The target is a putative START-like domain-containing protein from fabids.

Target sequence: MALQGKVEAEIEIKAPADKFYNIFKSQAHHVPNTSQTGTITGVAVHEGDWETAGSIKIWSYAIEGEEGTFKEKVELDEVNKAIILNGLEGDVFQYYKSFKPVYQFTQKDEGRSIAKVSIEYEKLSEEVAAPDKYIRLMTNIVKDLDAHFIKA

Starting binder: MSFDDFDDDFARADPRSSSDRREEFASQLNFVIRLIRMIRRLAGSGDPRDQRRARRLATMLIEALAAMLRRYFPRQ

Computed backbone of the complex, before any changes:
């Protein structure tokens, strides 16, 4: 029985893909401010800064009435325009041995891009559910950002 | 070359706006506030699991404050 897995979703977005990539690359402090449902409630730099690959950030979130934190070391894939959040510490580690969210943004046409959100994980035990609720959190972050960019 | 001249050269090359840096600080401060609220709620619950989570968050709080001081209130 495999404890390792990956869940993913794709979202069509209207704002340019490079705006999304740049937010997560160097401007993550804007993300909680765009949250319409209050699901991402904060982010702070723990080590490094807001702009450097390998910096460590801590996110706070609320899912289904439960608050949590997630500390990650950011990795940039400039070729694929992907942001990898290498999980270091947080409430998900009560259930997972490893937890690696990834955002990837691809421009398709003027006014149309695709956001791919994924989580690579290893469960601590077989009865742990796949992290679908965290994919929904990531999807909501992307949708809220897109709505914010379109209003500007 | 003095330290003042050296700093002027690099400050001129810095692409970040002062408005953006204030927004970064606000994000850092707001996170600390949210973390304190989470700790208070968990510590008051009486559940041992929540007590362990609160302790972990308190450690994060200390580190977040230290990081905030280093970046936004340097001693020099």
């Amino acid at each position: 029985m495999a404890l390792q897995g990956k869940v993913e979703a794709e979202i069509e977005i209207k704002a340019p893909a490079d705006k999304f990539y740049n937010i997560f690359k160097s401007q993550a402090h804007h993300v909680p401010n765009t949250s319409q449902t209050g699901t991402i409630t904060g982010v702070a730099v723990h080590e490094g800064d807001w702009e450097t690959a390998g910096s460590i950030k801590i996110w706070s979130y609320a899912i289904e009435g439960e608050e949590g934190t997630f500390k990650e070391k950011v990795e940039l894939d400039e070729v694929n325009k992907a942001i990898i959040l290498n999980g270091l510490e947080g409430d998900v580690f009560q259930y997972y041995k490893s937890f690696k969210p990834v955002y990837q943004f691809t421009q398709k046409d003027e006014g149309r891009s695709i956001a791919k959100v994924s989580i690579e994980y290893e469960k601590l035990s077989e009865e742990v559910a796949a992290p679908d609720k965290y994919i929904r959190l990531m999807t909501n972050i992307v949708k809220d950002l897109d709505a914010h960019f379109i209003k500007a | 070359m003095s330290f003042d001249d050296f700093d002027d050269d690099f400050a001129r090359a810095d692409p970040r706006s002062s408005s953006d840096r204030r927004e970064e600080f606000a994000s850092q401060l707001n996170f600390v506030i949210r973390l304190i609220r989470m700790i208070r709620r968990l510590a008051g619950s009486g559940d041992p699991r929540d007590q362990r989570r609160a302790r972990r968050l308190a450690t994060m709080l200390i580190e977040a404050l230290a990081a905030m001081l280093r970046r936004y209130f340097p001693r020099q």

Every structure and binding outcome here is a computational prediction, not an assay result.

The first trial makes the mutations E24Y/M38R. The binder's Glu24 rests against target His29 and Trp50, close to the like-charged Glu51, while its Met38 lies along target Glu67, Gly68 and Thr69. Would binding stay the same? No, it is predicted to decrease. Tyr24 hydrogen-bonds to target Glu51 and Arg38 forms a salt bridge with target Asp91. Both look favorable, so the new contacts don't explain the loss.

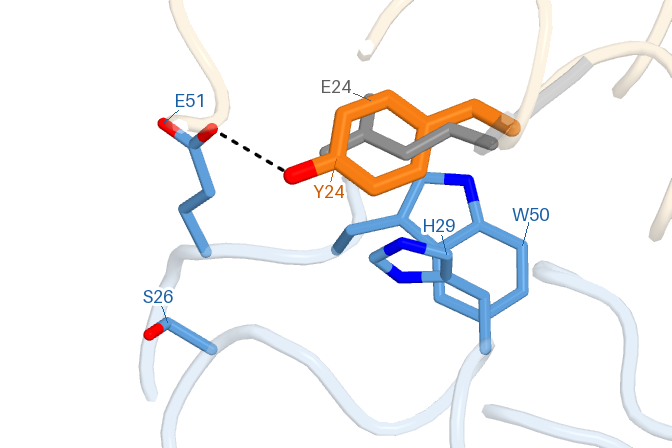
E24Y beside target His29, Trp50 and Glu51, with the old side chain gray, the new one orange and target residues blue. The close-ups each come from a single predicted structure, whose polar contacts are dashed; the text goes by what most predictions agree on, which may be fewer bonds.

S27A/F31V changes the binder's second helix. Ser27 touches target His29 and Trp50 and hydrogen-bonds to the Val43 backbone, while Phe31 spreads across target strand residues Gly42 to Ala44 and Ile58 to Ser60. What is the impact on binding? Positive, the prediction says.

Ala27 keeps target His29, Val31 keeps target Gly42 to Ala44, and binder Asn30 gains a hydrogen bond to the target's Thr41 backbone. Smaller side chains may let the helix settle against the strand, though neither mutation can be credited alone. This design becomes the parent, the best so far and the base for further mutations.

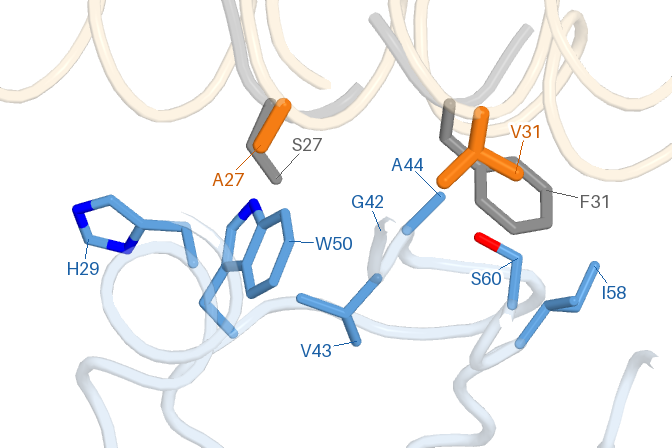
F31V and S27A among target His29, Gly42, Val43, Ala44 and Ile58.

E63V/R71M alters the third helix, where Glu63 touches target His46, and Arg71 leans on target Trp50 while pairing with Glu51. Does this variant lose affinity? Yes, predicted affinity falls. The binder shifts, with Val63 still against target His46 and Met71 now against target Val45. Losing the salt bridge is a plausible cause.

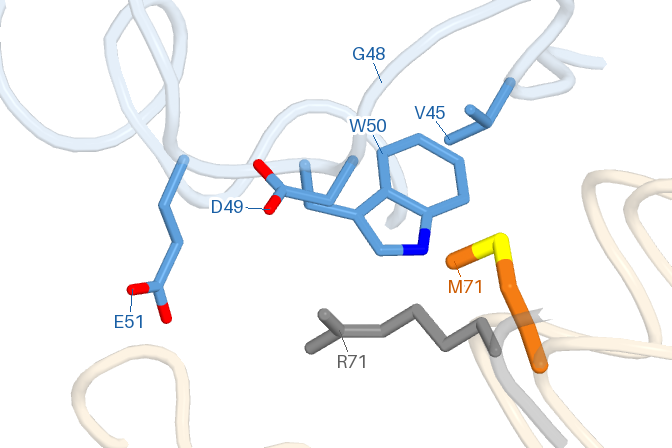
R71M near target Val45, Trp50 and Glu51.

Next comes R53Y/L57I. Arg53 pairs with target Asp91 and hydrogen-bonds to the Glu67 backbone, while Leu57 only grazes target Thr69. Would binding hold steady? No, it is expected to weaken. Tyr53 lies along target Glu67 to Thr69, the binder moves, and its Gln28 lets go of target Ala44 and Val45. A positive charge may suit this acidic patch better than an aromatic ring.

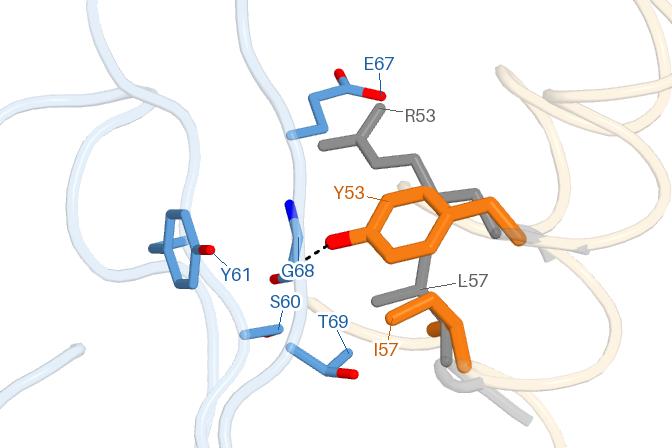
R53Y and L57I near target Glu67, Gly68 and Thr69, with the old binder laid onto the new pose.

In Q28S/A67N, the outgoing Gln28 touches target Ala44 and Val45 and hydrogen-bonds to the latter's backbone, and Ala67 touches target Val45 and His46. How much does binding change? Negligibly, by the computation, so the parent stays. Ser28 and Ala27 make backbone-to-backbone hydrogen bonds with target Val43, and Asn67 bonds to the target's Val45 backbone. Losses elsewhere, including Arg71's salt bridge to target Glu51, may cancel those gains.

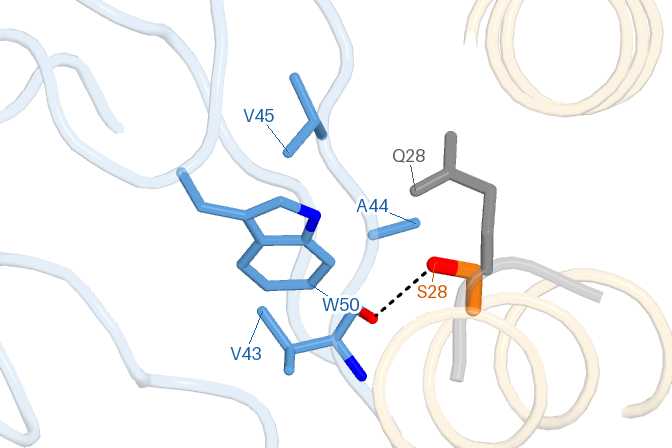
Q28S beside target Val43, Ala44 and Val45.

R34Q/E63Q removes two charges. Arg34 contacts target Thr41 and pairs with Glu67, and Glu63 sits against target His46. Is affinity lost? No, it is predicted to be preserved, and the parent is kept. Gln34 hydrogen-bonds to target Thr41 and the backbones of Tyr61 and Gly68, while Gln63 bonds to target His46. These neutral bonds may make up for the missing salt bridge.

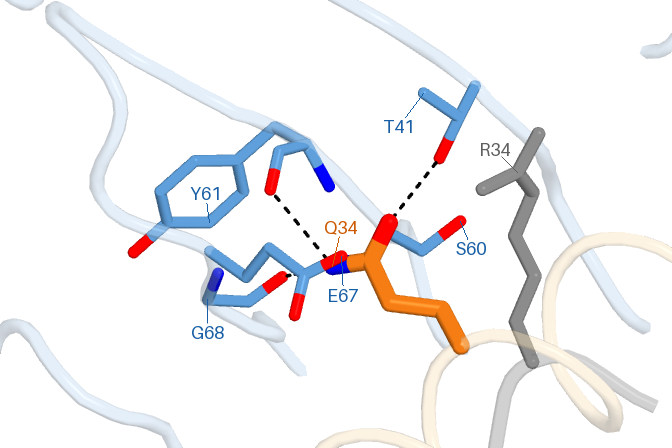
R34Q among target Thr41, Tyr61, Glu67 and Gly68.

Q28S/M60D again shortens Gln28, which lies against target Ala44 and Val45, and replaces Met60, which touches target Ile58, Lys71 and Glu89. Would binding remain the same? No, it is predicted to increase, and this becomes the new parent.

Asp60 forms a salt bridge with target Lys71 and touches His46 and Ile58, although the target's like-charged Glu89 is close. Ser28 and Ala27 again bond to the target's Val43 backbone. Because Q28S brought no gain alongside A67N, the new charge pair is a tempting explanation, but the two mutations may work together.

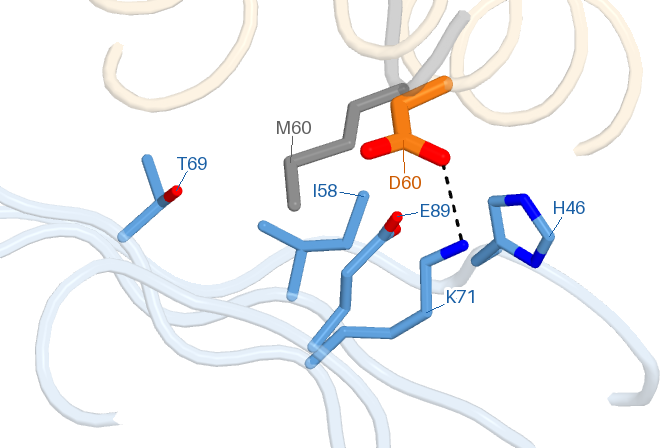
M60D among target His46, Ile58, Lys71 and Glu89.

R53K/A64Y replaces Arg53, the partner of target Asp91, and Ala64, which just brushes target Val45. What does it do to binding? The predicted effect is strongly negative. Lys53 keeps the salt bridge, while Tyr64 presses on target His46 and Ile58, and binder Asp60 loses its contact with that isoleucine. The large ring may be crowding a closely fitted spot.

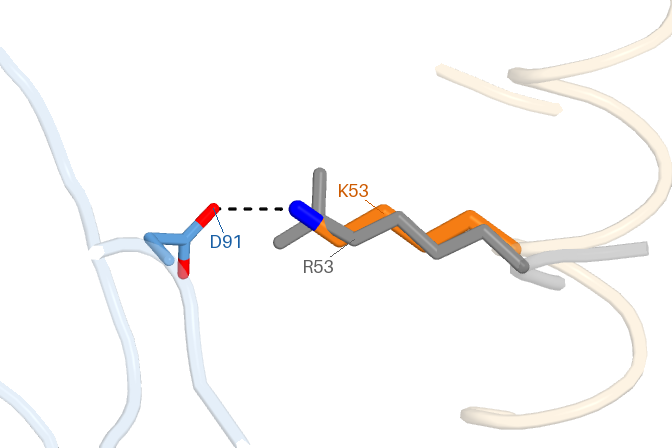
R53K beside target Asp91.

R53K/T59R repeats the swap opposite target Asp91, now with a change at Thr59, which has no lasting contact with the target. Does affinity drop? No, modelled affinity holds, and the parent stays. Lys53 again pairs with target Asp91, and Arg59 finds no stable partner. Lysine therefore seems acceptable here, which points to A64Y as the problem in the previous trial.

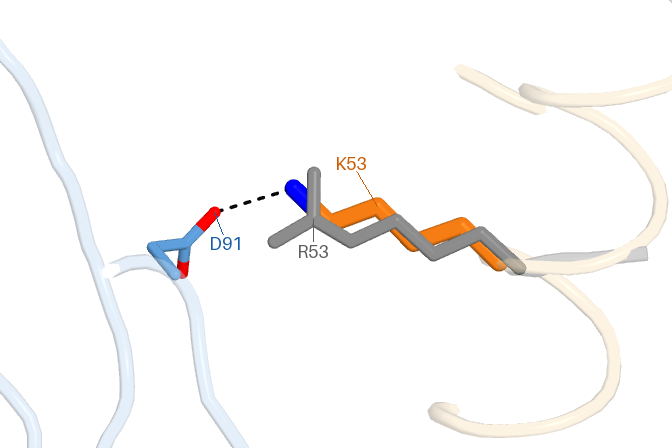
R53K and the nearby target Asp91.

A26R/L42A changes two second-helix residues, neither in regular contact with the target. Would binding be unchanged? Yes, it is computed to be about the same, and neither mutation is kept. Arg26 only skims target Asn33 and Ala42 makes no lasting contact, so both positions seem peripheral.

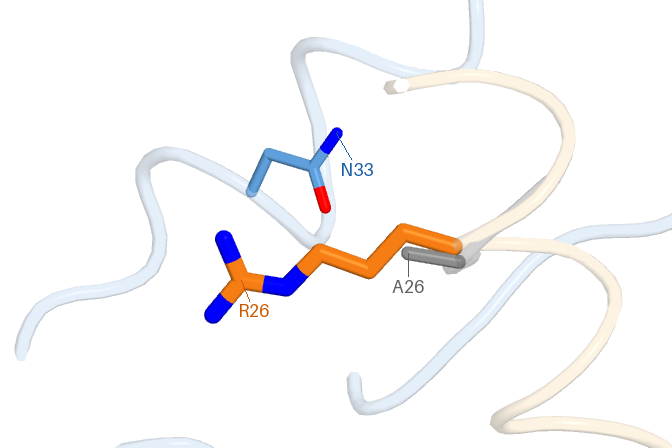
A26R near target Asn33.

V31A/Y72Q trims Val31, which sits on target Gly42, Val43, Ala44 and Ile58, and replaces Tyr72, which hydrogen-bonds to target Trp50. How does binding respond? Negatively, according to the prediction. Ala31 no longer reaches target Ile58, Gln72 has no stable partner, and binder Ala27 and Ser28 lose their bonds to target Val43. Alanine may be too small to seat the helix, though the lost tyrosine could also matter.

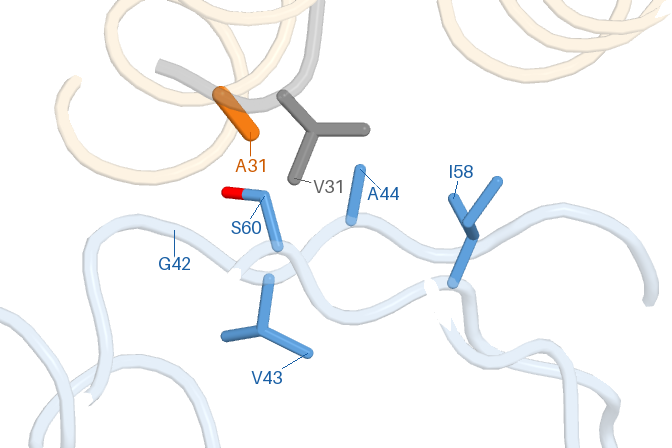
V31A facing target Gly42, Val43, Ala44 and Ile58.

D47S/L65I alters the binder's loop residue Asp47 and third-helix Leu65, neither of which holds on to the target. Does the variant give up affinity? No, predicted affinity is preserved, and the parent is retained. The replacements make no stable contacts either, which probably explains why so little changes.

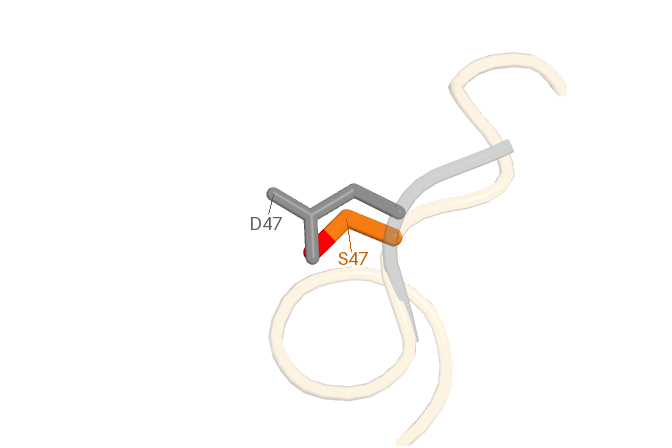
D47S, with no target residue close enough to draw.

In D20L/L57F, the original Asp20 lightly touches target His29, as Leu57 does target Thr69. Would binding stay level? No, it is expected to decrease. Leu20 and Phe57 make only glancing contacts, so the added hydrophobic surface seems to find little to cover. Binder Arg34 also loses its hydrogen bonds to the backbones of target Tyr61 and Gly68, but that happened with A26R/L42A at no predicted cost, so the cause is unclear.

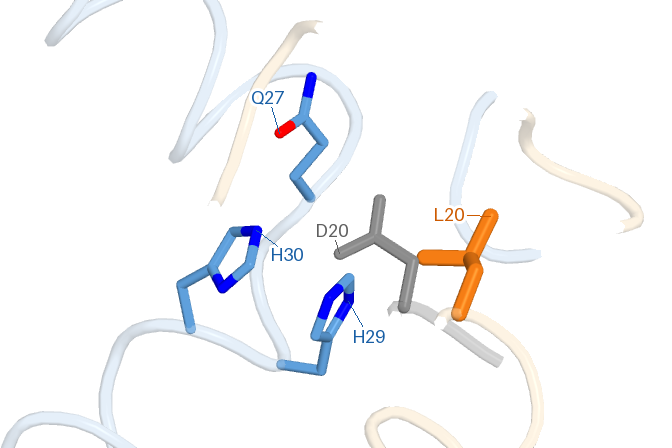
D20L near target Gln27, His29 and His30.

D20T/E63V revisits Asp20, at the edge of target His29, and Glu63, against target His46. What is the effect on binding? Negligible in the prediction, so the parent stands. Thr20 and Val63 keep those same contacts. Valine's acceptability at position 63 suggests that R71M drove the loss with E63V/R71M, although that trial used an earlier parent.

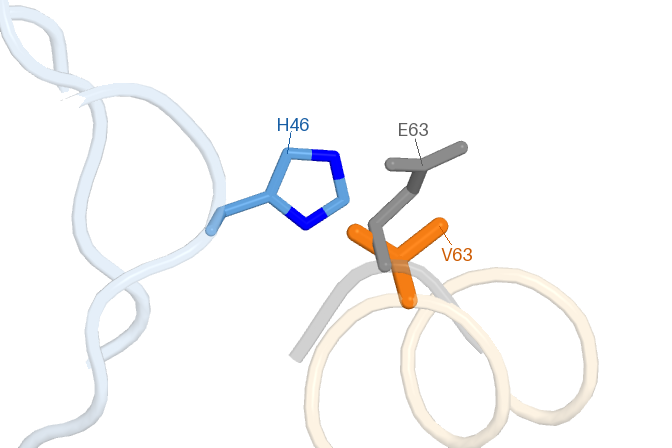
E63V beside target His46.

E24W/R53Q replaces Glu24, which rests on target His29 and Trp50, and Arg53, which pairs with target Asp91. Is affinity lost? Yes, the predicted loss is large. The binder cannot be placed reliably on the target, so there are no new contacts to interpret. Extra bulk at position 24 and the missing charge at 53 are both possible causes.

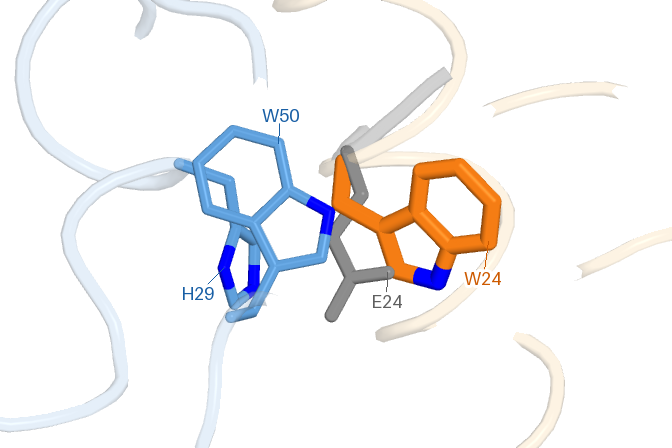
E24W with target His29 and Trp50.

V31S/R56P changes Val31, on the target's Gly42 to Ala44 stretch and Ile58, and Arg56, which forms a salt bridge with target Glu89. Would binding be the same? No, it is predicted to fall sharply. Ser31 bonds to the target's Val43 backbone but misses Ile58, and binder Ala27 and Ser28 lose their own bonds to that backbone. Pro56 gives up the salt bridge and, lacking a backbone NH, may also distort the third helix.

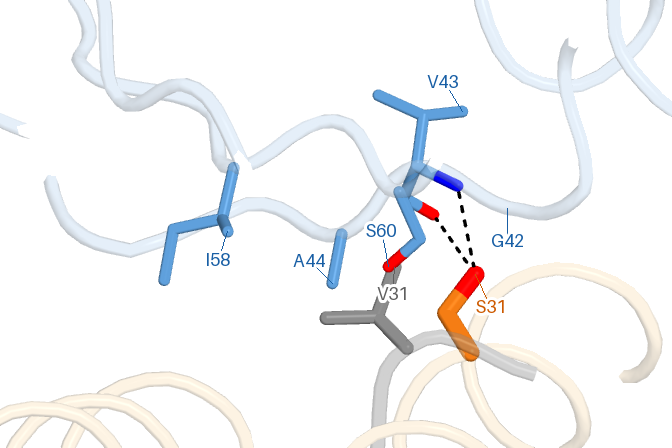
V31S facing target Gly42, Val43, Ala44 and Ile58.

E24M/L57F swaps Glu24, against target His29 and Trp50, and Leu57, which scarcely reaches target Thr69. What is the impact? Negative, by the computed result. Met24 keeps both neighbors, Phe57 grazes target Thr69 and Asp91, and binder Val31 slips off target Ile58. Both designs containing L57F fare worse, so the methionine may not be responsible.

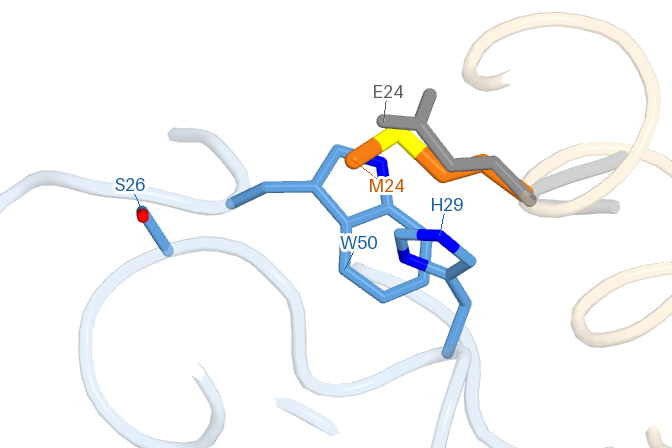
E24M near target Ser26, His29 and Trp50.

E24L/R56Q removes the charges of Glu24, beside target His29 and Trp50, and Arg56, paired with target Glu89. Does affinity suffer? Yes, predicted affinity drops steeply. Leu24 keeps both neighbors and Gln56 hydrogen-bonds to target Glu89, but the binder shifts and its Arg71 loses the salt bridge to target Glu51. A neutral hydrogen bond may be a poor substitute for the charge pair at position 56, though the leucine could share the blame.

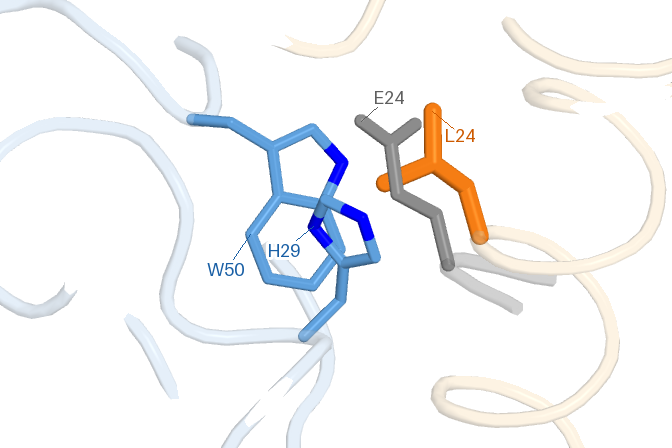
E24L beside target His29 and Trp50.

The best design overall carries S27A/Q28S/F31V/M60D and is predicted to bind far better than the starting binder.

Final binder: MSFDDFDDDFARADPRSSSDRREEFAASLNVVIRLIRMIRRLAGSGDPRDQRRARRLATDLIEALAAMLRRYFPRQ

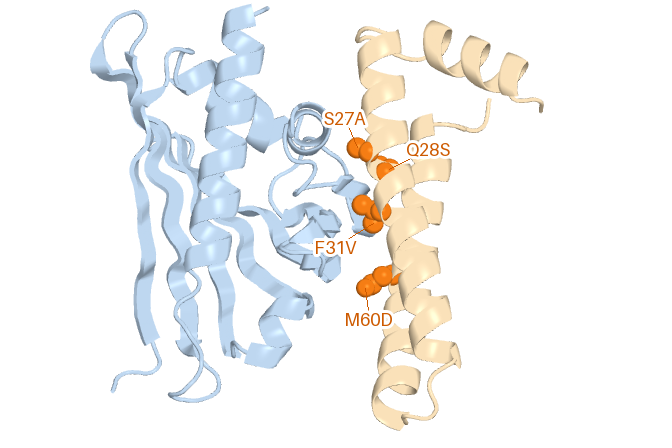
The final complex, with the target pale blue, the binder pale orange and side chains that differ from the start as orange spheres.

The predictions favor a binder whose second helix lies close along the target strand from Thr41 to Ala44. Small residues at binder positions 27 and 28, here alanine and serine, accompany backbone hydrogen bonds to target Val43. Position 31 seems to want a medium hydrophobic side chain such as valine, which still reaches target Ile58. Glu24, against target His29 and Trp50, is worth keeping, since every design with an aromatic or hydrophobic replacement fares worse.

On the third helix, the predictions favor complementary charges: arginine or lysine at 53 for target Asp91, Arg56 for target Glu89, Asp60 for target Lys71, and Arg71 for target Glu51, with Tyr72 bonding to target Trp50. Binder positions 34 and 63 appear to tolerate glutamine. The changes to avoid are removing those positive charges, adding large rings at 57 or 64, shrinking position 31 below valine, and putting proline in the helix. Since the mutations all come in pairs, each of these single-position preferences remains an inference.